# Side-chain changes in a nanobody designed against an AMP-binding enzyme C-terminal domain

The starting design was a 119-residue nanobody (VHH) directed at an AMP-binding enzyme C-terminal domain-containing protein from Eubacteriales. All structures and binding effects described here were computed, and none was measured.

Target sequence: MSIDSTEIHSEVRELEEIISLIQGVSDVVVISVHQSSGDSLLRAFVETEENNGLNAQSIINYCLRKSTRKCAPVSVTFGKIPRTPSGKVARQVLLEQFAVS

Starting binder sequence: QVQLVESGGGLVQAGGSLRLSCAASGYISSIKYTGWYRQAPGKERELVAGIESSSGSTYYADSVKGRFTISRDNAKNTVYLQMNSLKPEDTAVYYCAAIALRRLLKAYWGQGTQVTVSS

The two are predicted to dock like this:
């Protein structure tokens, strides 16, 4: 399977930027997650402030409305985003957290 | 690609009815959800009613429950919004939208059709 990384990076950056500006969002990462079926889906992981009233569907709807390509991640999962001391996403830890559940 | 063609808007007196139609063409097998949104002057676009492609499950905004009915004709790839007991506050541009799933969710929008409810 060939992957067009240029389009994926552009979509990821725009979605991360849009979601990061939502009131109550303190951190966000959007990644391509490989399915057991062989497909890859774009999923968002979002860290929020307490009692902000945000839910996954409202964030998805916002992305569908605001993004230039009218697109959104397939899912939004709330939780703490693990990062290395340099600030980069600890992708292995994130994927393990997601896969364990 | 998916194209959506809307029809059925117009001017109607309060208490009246209109039926909106949204015909879909193109790569329709990827469509997971079709819905109607509306945008009144000075307000954000809001979801009014929707229908899931696989289950046929429907959703209605509280403001329209009991008055609006969404339905689907799979043979014609058309989704309908029957609007009864119309009120002036229902005045808006109504948009048909389809949500497709490939690698991510993507929205396809119709051009919009004006619904005006006079008192």
């Amino acid at each position: 399977m060939s992957i067009d990384s240029t389009e994926i990076h552009s979509e990821v950056r725009e979605l991360e930027e849009i979601i990061s500006l939502i009131q109550g969002v303190s951190d966000v990462v959007v990644i391509s997650v490989h399915q057991s079926s062989g497909d890859s889906l774009l999923r968002a992981f979002v860290e929020t402030e307490e009692n902000n009233g945000l839910n996954a569907q409202s964030i998805i709807n916002y992305c569908l409305r605001k993004s230039t390509r009218k697109c959104a991640p397939v899912s939004v999962t709330f939780g703490k985003i693990p990062r290395t001391p340099s600030g980069k996403v600890a992708r292995q830890v994130l994927l393990e957290q997601f896969a364990v559940s | 690609q998916v194209q959506l063609v809307e029809s059925g808007g117009g001017l109607v007196q309060a208490g009246g009815s209109l039926r909106l139609s949204c015909a879909a063409s193109g790569y329709i097998s990827s469509i997971k959800y079709t819905g109607w949104y509306r945008q009144a002057p000075g307000k954000e676009r809001e979801l009014v009613a929707g229908i899931e492609s696989s289950s046929g499950s429907t959703y209605y905004a509280d403001s329209v429950k009991g008055r609006f009915t969404i339905s689907r004709d799979n043979a014609k790839n058309t989704v309908y919004l029957q609007m009864n007991s119309l009120k002036p506050e229902d005045t808006a541009v109504y948009y048909c939208a389809a949500i497709a799933l490939r690698r991510l969710l993507k929205a396809y929008w119709g051009q919009g059709t004006q619904v005006t409810v006079s008192s």

Residues are numbered sequentially along each chain, not by an antibody scheme. The binder sat on the target through CDR3. Three of its residues made backbone-to-backbone hydrogen bonds: Arg103 with target Leu42, Leu105 with Ala72, and Ala107 with Lys70. Arg103 also formed a salt bridge with target Glu11 and lay against Ile8. Among the nonpolar residues, Leu101 rested on target Val74, Leu104 on Glu11, Leu42 and Cys71, Leu105 on Ala72, Pro73 and Val74, and Ala107 on Leu64.

Each variant was made from, and compared with, the best design up to that point, called the parent.

## 1. I28T

Introduced into the binder, I28T improved the predicted affinity. Position 28 lies in CDR1, and neither isoleucine nor the smaller, more polar threonine held a steady contact with the target, so the contacts did not explain the gain. The mutation was carried forward.

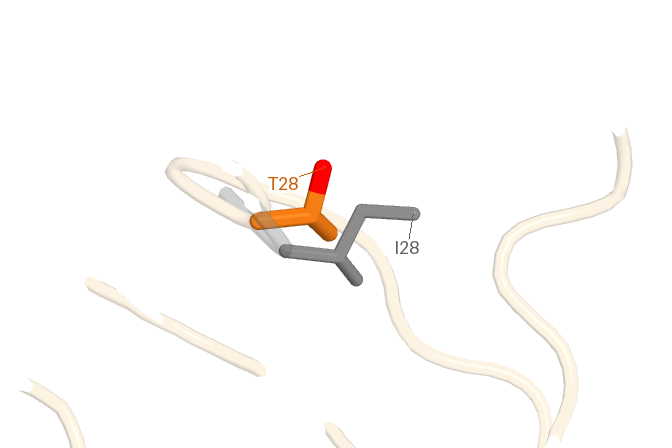
Close-up of I28T, with the old side chain in gray and the new one in orange; target residues, blue in these views, are too distant to be drawn here. Here and below, any dashes link polar atoms that lie close in one sampled model; the text follows the consensus of the predictions, so the two can differ.

## 2. A107G

With A107G, predicted binding deteriorated sharply relative to the parent. Ala107, in CDR3, had hydrogen-bonded through its backbone to target Lys70, whereas the variant could not be placed on the target with confidence. Glycine can make the same bond, so the cost may have come from its greater flexibility or the missing methyl group.

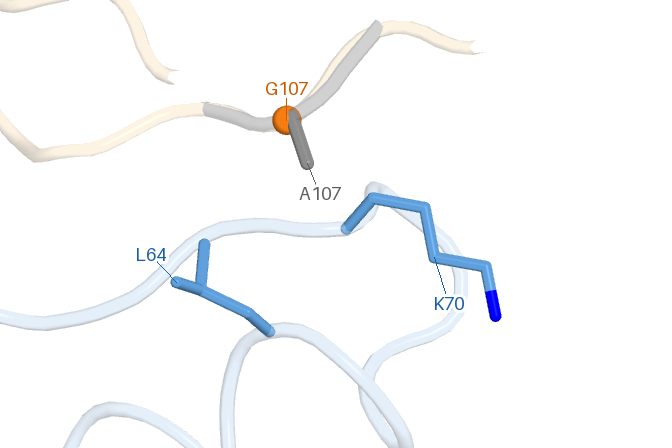
Close-up of A107G with target Leu64 and Lys70.

## 3. A107D

The A107D variant was predicted to be a far weaker binder than the parent, and it too lacked a reliable pose. A carboxylate may be hard to accommodate where the binder's backbone pairs with target Lys70. Together with the glycine result, this suggested a preference for a small nonpolar side chain, and Ala107 stayed.

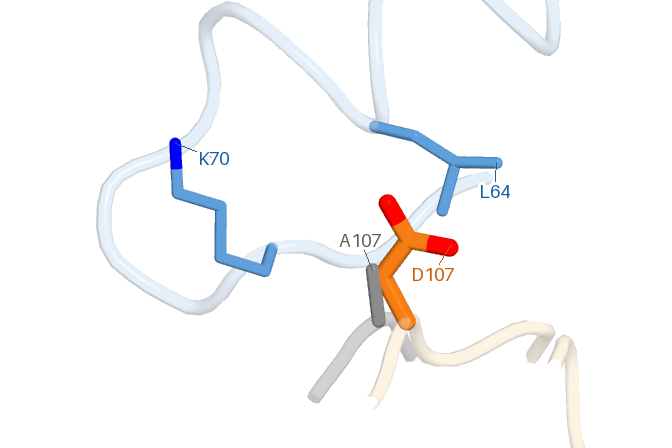
Close-up of A107D with target Leu64 and Lys70.

## 4. R102L

Introducing R102L into CDR3 raised the predicted affinity. Arginine and leucine both only grazed target Leu41. Elsewhere, binder Leu105 gained packing against target Ile60, and Arg103 lost its contact with Ile8. Removing a charge may have let the loop settle differently, although no direct contact accounted for the gain. Leu102 joined Thr28 in the parent.

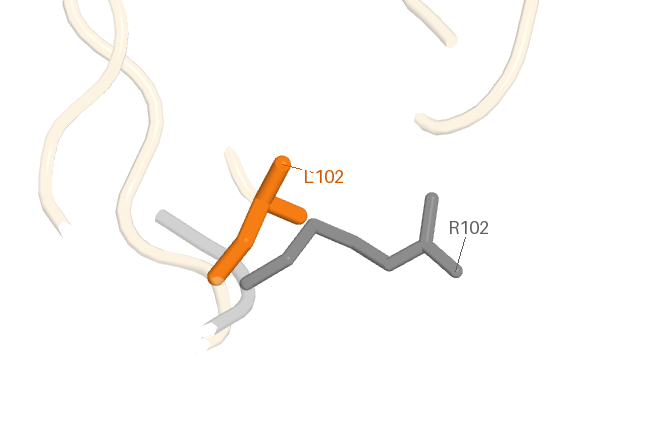
Close-up of R102L, with no target residue near enough to be drawn.

## 5. R103I

For R103I, modelled binding fell steeply. The isoleucine kept the backbone hydrogen bond to target Leu42 and packed against Ile3, Leu41 and Leu42, but the arginine's salt bridge to Glu11 was gone. Binder Leu104 gained contact with Glu11, while Leu105 lost Ile60. The added nonpolar packing apparently could not replace a long side chain able to make polar bonds, and Arg103 was kept.

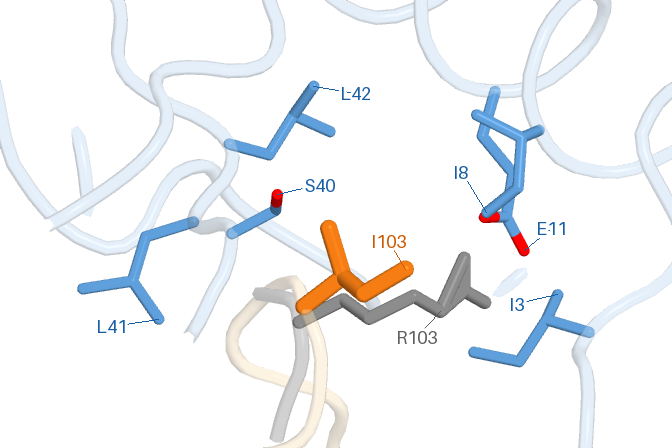
Close-up of R103I with target Ile3, Ile8, Glu11, Ser40, Leu41 and Leu42.

## 6. L102K

As a variant of the parent, L102K was a weaker binder in the prediction. Lysine, like leucine, merely brushed target Leu41, so the contacts offered no explanation. Leucine had now outperformed both arginine and lysine, which suggested that this position suited a nonpolar residue better than a positive one. Leu102 remained.

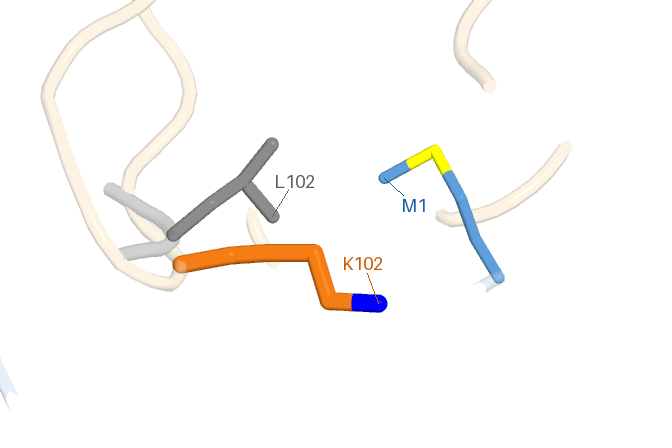
Close-up of L102K with target Met1.

## 7. K106Y

Placed in CDR3, K106Y gave a higher computed affinity. Lys106 had made only glancing contact with target Leu64, Arg69, Lys70 and Cys71. The tyrosine instead packed against Ile3, Glu11 and Cys71 and hydrogen-bonded to Glu11. Its neighbour Leu104 gained contacts with target Ile8, Leu15 and Ala72, while Leu105 lost Ile60.

A ring with a hydroxyl suits a surface that mixes nonpolar groups with a carboxylate, and removing a positive charge near target Arg69 and Lys70 may also have helped. Tyr106 was carried forward with Thr28 and Leu102.

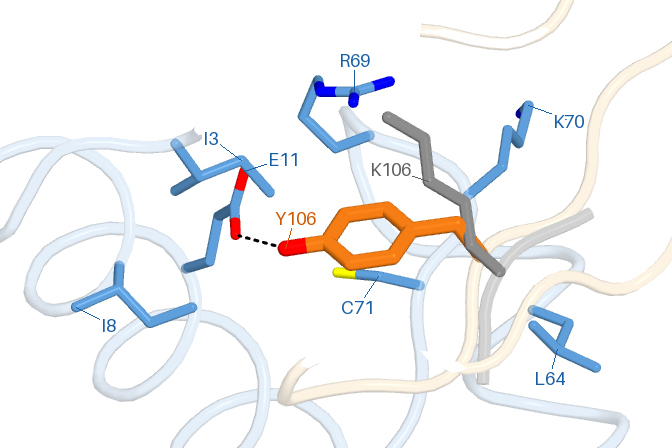
Close-up of K106Y with target Ile3, Ile8, Glu11, Leu64, Arg69, Lys70 and Cys71.

## 8. L104R

Relative to the parent, L104R caused a large drop in predicted binding. Leu104 had occupied a pocket formed by target Ile8, Leu15, Leu42, Cys71 and Ala72, and with arginine no dependable pose emerged. A long, charged side chain was probably a poor match for this nonpolar site.

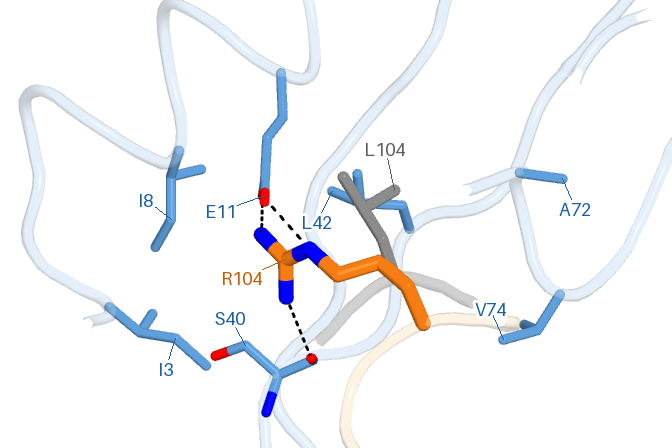
Close-up of L104R with target Ile3, Ile8, Glu11, Ser40, Leu42, Ala72 and Val74.

## 9. Y27F

The Y27F variant was predicted to bind about as well as the parent. Tyr27, in CDR1, had rested on target Met1, whereas phenylalanine made no lasting contact. Neither the hydroxyl nor this contact with the target's N-terminus appeared to contribute much. The parent was left unchanged.

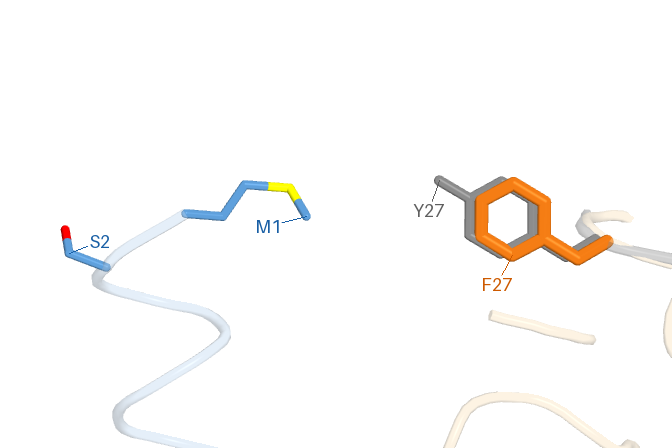
Close-up of Y27F with target Met1 and Ser2.

## 10. L104S

Introduced into the binder, L104S severely compromised the predicted affinity. In place of leucine's close packing, serine made only faint contact with target Glu11, Leu42, Cys71, Ala72 and Val74. Binder Arg103 gave up the hydrogen bonds it made in this parent, to target Ser32 and the Ser40 backbone, and returned to Ile8 and the Glu11 salt bridge. Leu105 regained Ile60. These adjustments apparently did not make up for an underfilled pocket.

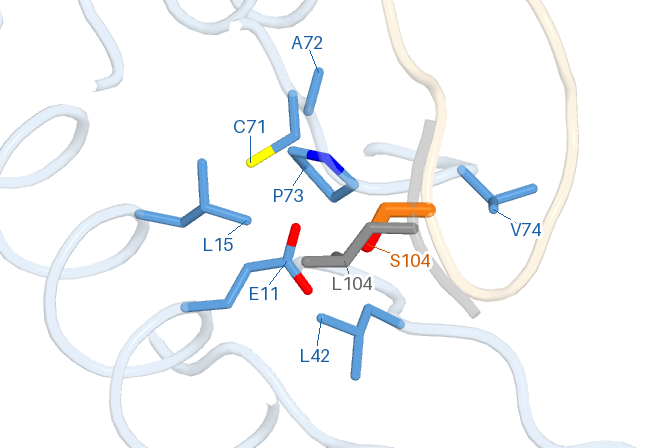
Close-up of L104S with target Glu11, Leu15, Leu42, Cys71, Ala72, Pro73 and Val74.

## 11. L104W

With L104W, computed binding deteriorated greatly, and the variant's position on the target was uncertain. Tryptophan is hydrophobic, so that property alone did not suffice. Its rigid double ring was probably too large for the space leucine had filled between target Ile8, Leu42 and their neighbours.

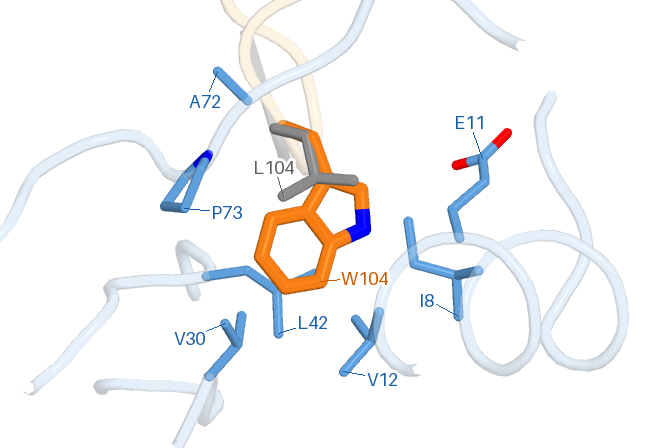
Close-up of L104W, laid onto the parent's pose, with target Ile8, Glu11, Val12, Val30, Leu42, Ala72 and Pro73.

## 12. L104Y

The L104Y variant was expected to be a much weaker binder, and again no trustworthy pose was found. The failure of a smaller, a charged and two aromatic replacements suggested that the target's pocket selected for both nonpolar character and leucine-like size. Leu104 was retained.

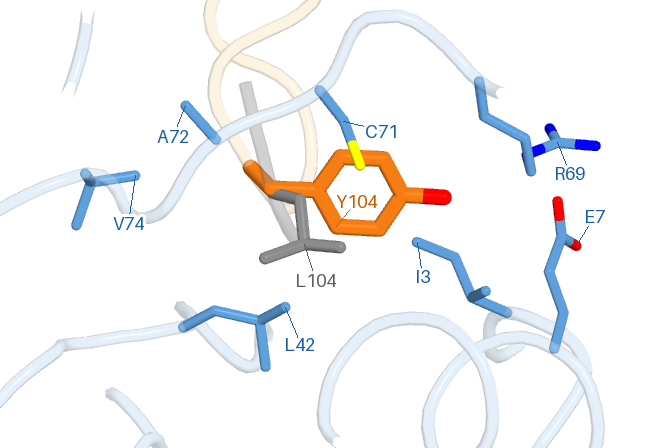
Close-up of L104Y with target Ile3, Glu7, Leu42, Arg69, Cys71, Ala72 and Val74.

## 13. L105R

Introducing L105R lowered the predicted affinity. Arginine preserved the backbone hydrogen bond to target Ala72 and the packing on Ala72 and Val74. It added a hydrogen bond to the Val74 backbone but lost leucine's contact with Pro73. Its aliphatic stem probably stood in for part of the leucine, though not well enough to displace the parent.

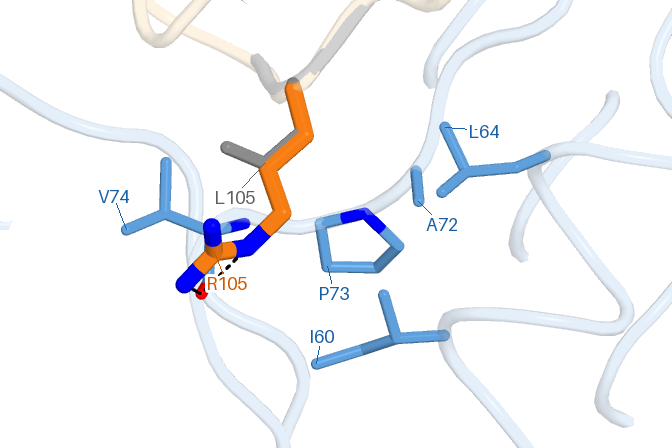
Close-up of L105R with target Ile60, Leu64, Ala72, Pro73 and Val74.

## 14. L105S

For L105S, predicted binding declined drastically, and the complex could not be modelled with confidence. Leucine had covered target Ala72, Pro73 and Val74. Serine offers almost no nonpolar surface for that role, which may explain why its loss was larger than that with arginine.

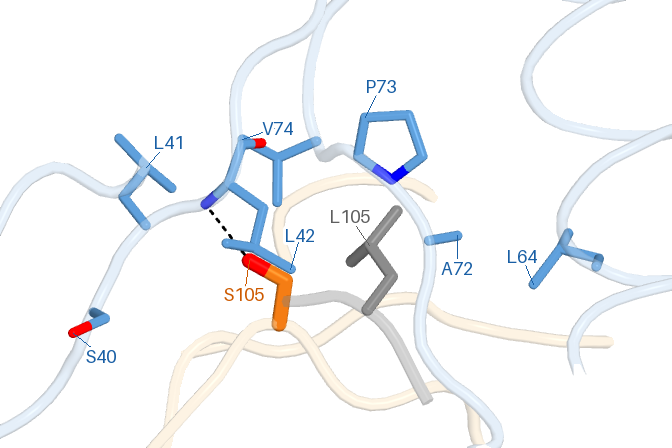
Close-up of L105S with target Ser40, Leu41, Leu42, Leu64, Ala72, Pro73 and Val74.

## 15. Y27T

In the prediction, Y27T was about as effective a binder as the parent. Threonine lost the contact with target Met1 and formed no other stable one. Even the aromatic ring therefore seemed dispensable, but the mutation brought no clear advantage and Tyr27 stayed.

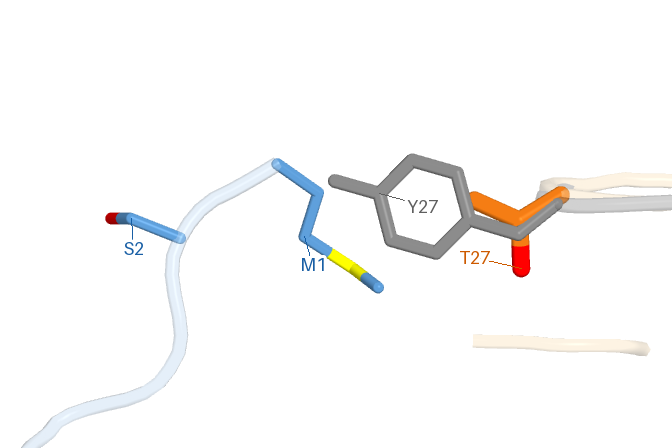
Close-up of Y27T with target Met1 and Ser2.

## 16. L105N

Introduced into the binder, L105N greatly reduced the predicted affinity, and the pose shifted. Asparagine kept the backbone pairing with target Ala72 and hydrogen-bonded to the backbones of Leu42 and Ala72. It packed on Leu41, Leu42 and Val74 instead of Ala72, Pro73 and Val74.

Binder Lys32, Tyr33 and Tyr37 gained contacts with target Val74, Ile60 and Asn61, respectively. Meanwhile, binder Leu101 left Val74, and Arg103 lost its bonds to target Ser32 and Ser40. The new contacts seemed a poor exchange for the arrangement that leucine had supported, and the mutation was not kept.

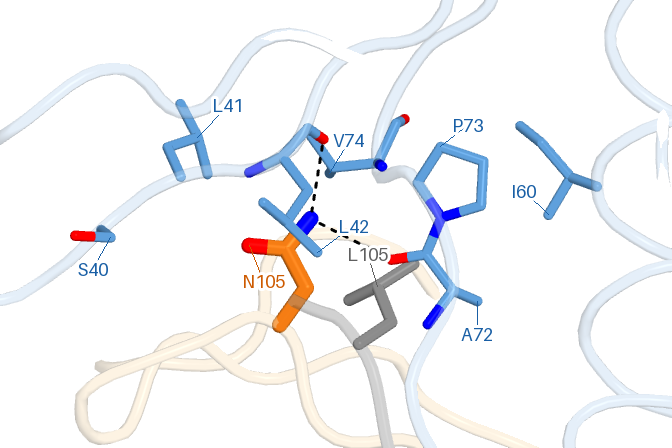
Close-up of L105N with target Ser40, Leu41, Leu42, Ile60, Ala72, Pro73 and Val74.

## The final design and the target's preferences

The best design was I28T+R102L+K106Y. It was predicted to bind far better than the starting design, with a confidently modelled interface.

Final binder sequence: QVQLVESGGGLVQAGGSLRLSCAASGYTSSIKYTGWYRQAPGKERELVAGIESSSGSTYYADSVKGRFTISRDNAKNTVYLQMNSLKPEDTAVYYCAAIALLRLLYAYWGQGTQVTVSS

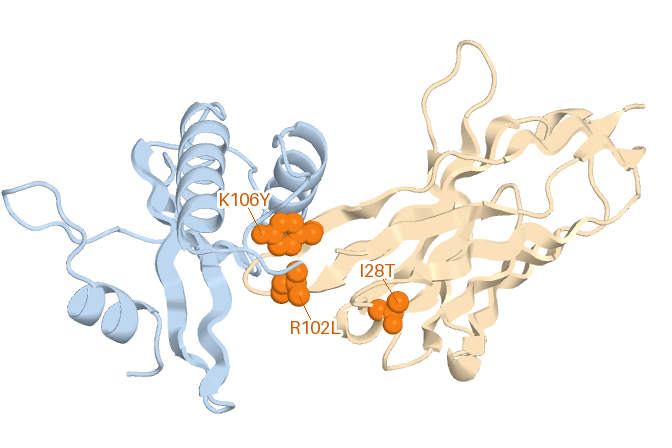
The whole final complex, with the target in pale blue, the binder in pale orange and the side chains that differ from the start as orange spheres.

The predictions favored an interface carried by binder residues 103 to 107, with backbone hydrogen bonds to target Leu42, Ala72 and Lys70. Position 103 did better with arginine, which in the final design bonded to target Ser32 and the Ser40 backbone. Position 104 called for leucine in the pocket of Ile8, Leu15, Leu42, Cys71 and Ala72, and position 105 for leucine across Ala72, Pro73 and Val74. Tyrosine suited position 106, where it could both pack and hydrogen-bond to Glu11, and alanine suited position 107.

At the edges, leucine was favored at 102 and threonine at 28, for reasons the contacts left unclear, while position 27 tolerated both substitutions. Binder Leu101 packed on target Val74 and Gln1 bonded to the Met1 backbone, but neither was varied. The changes to avoid, according to the predictions, were polar, charged or aromatic residues at 104, polar or charged residues at 105, isoleucine at 103, glycine or aspartate at 107, and a return to positive charge at 102 or 106.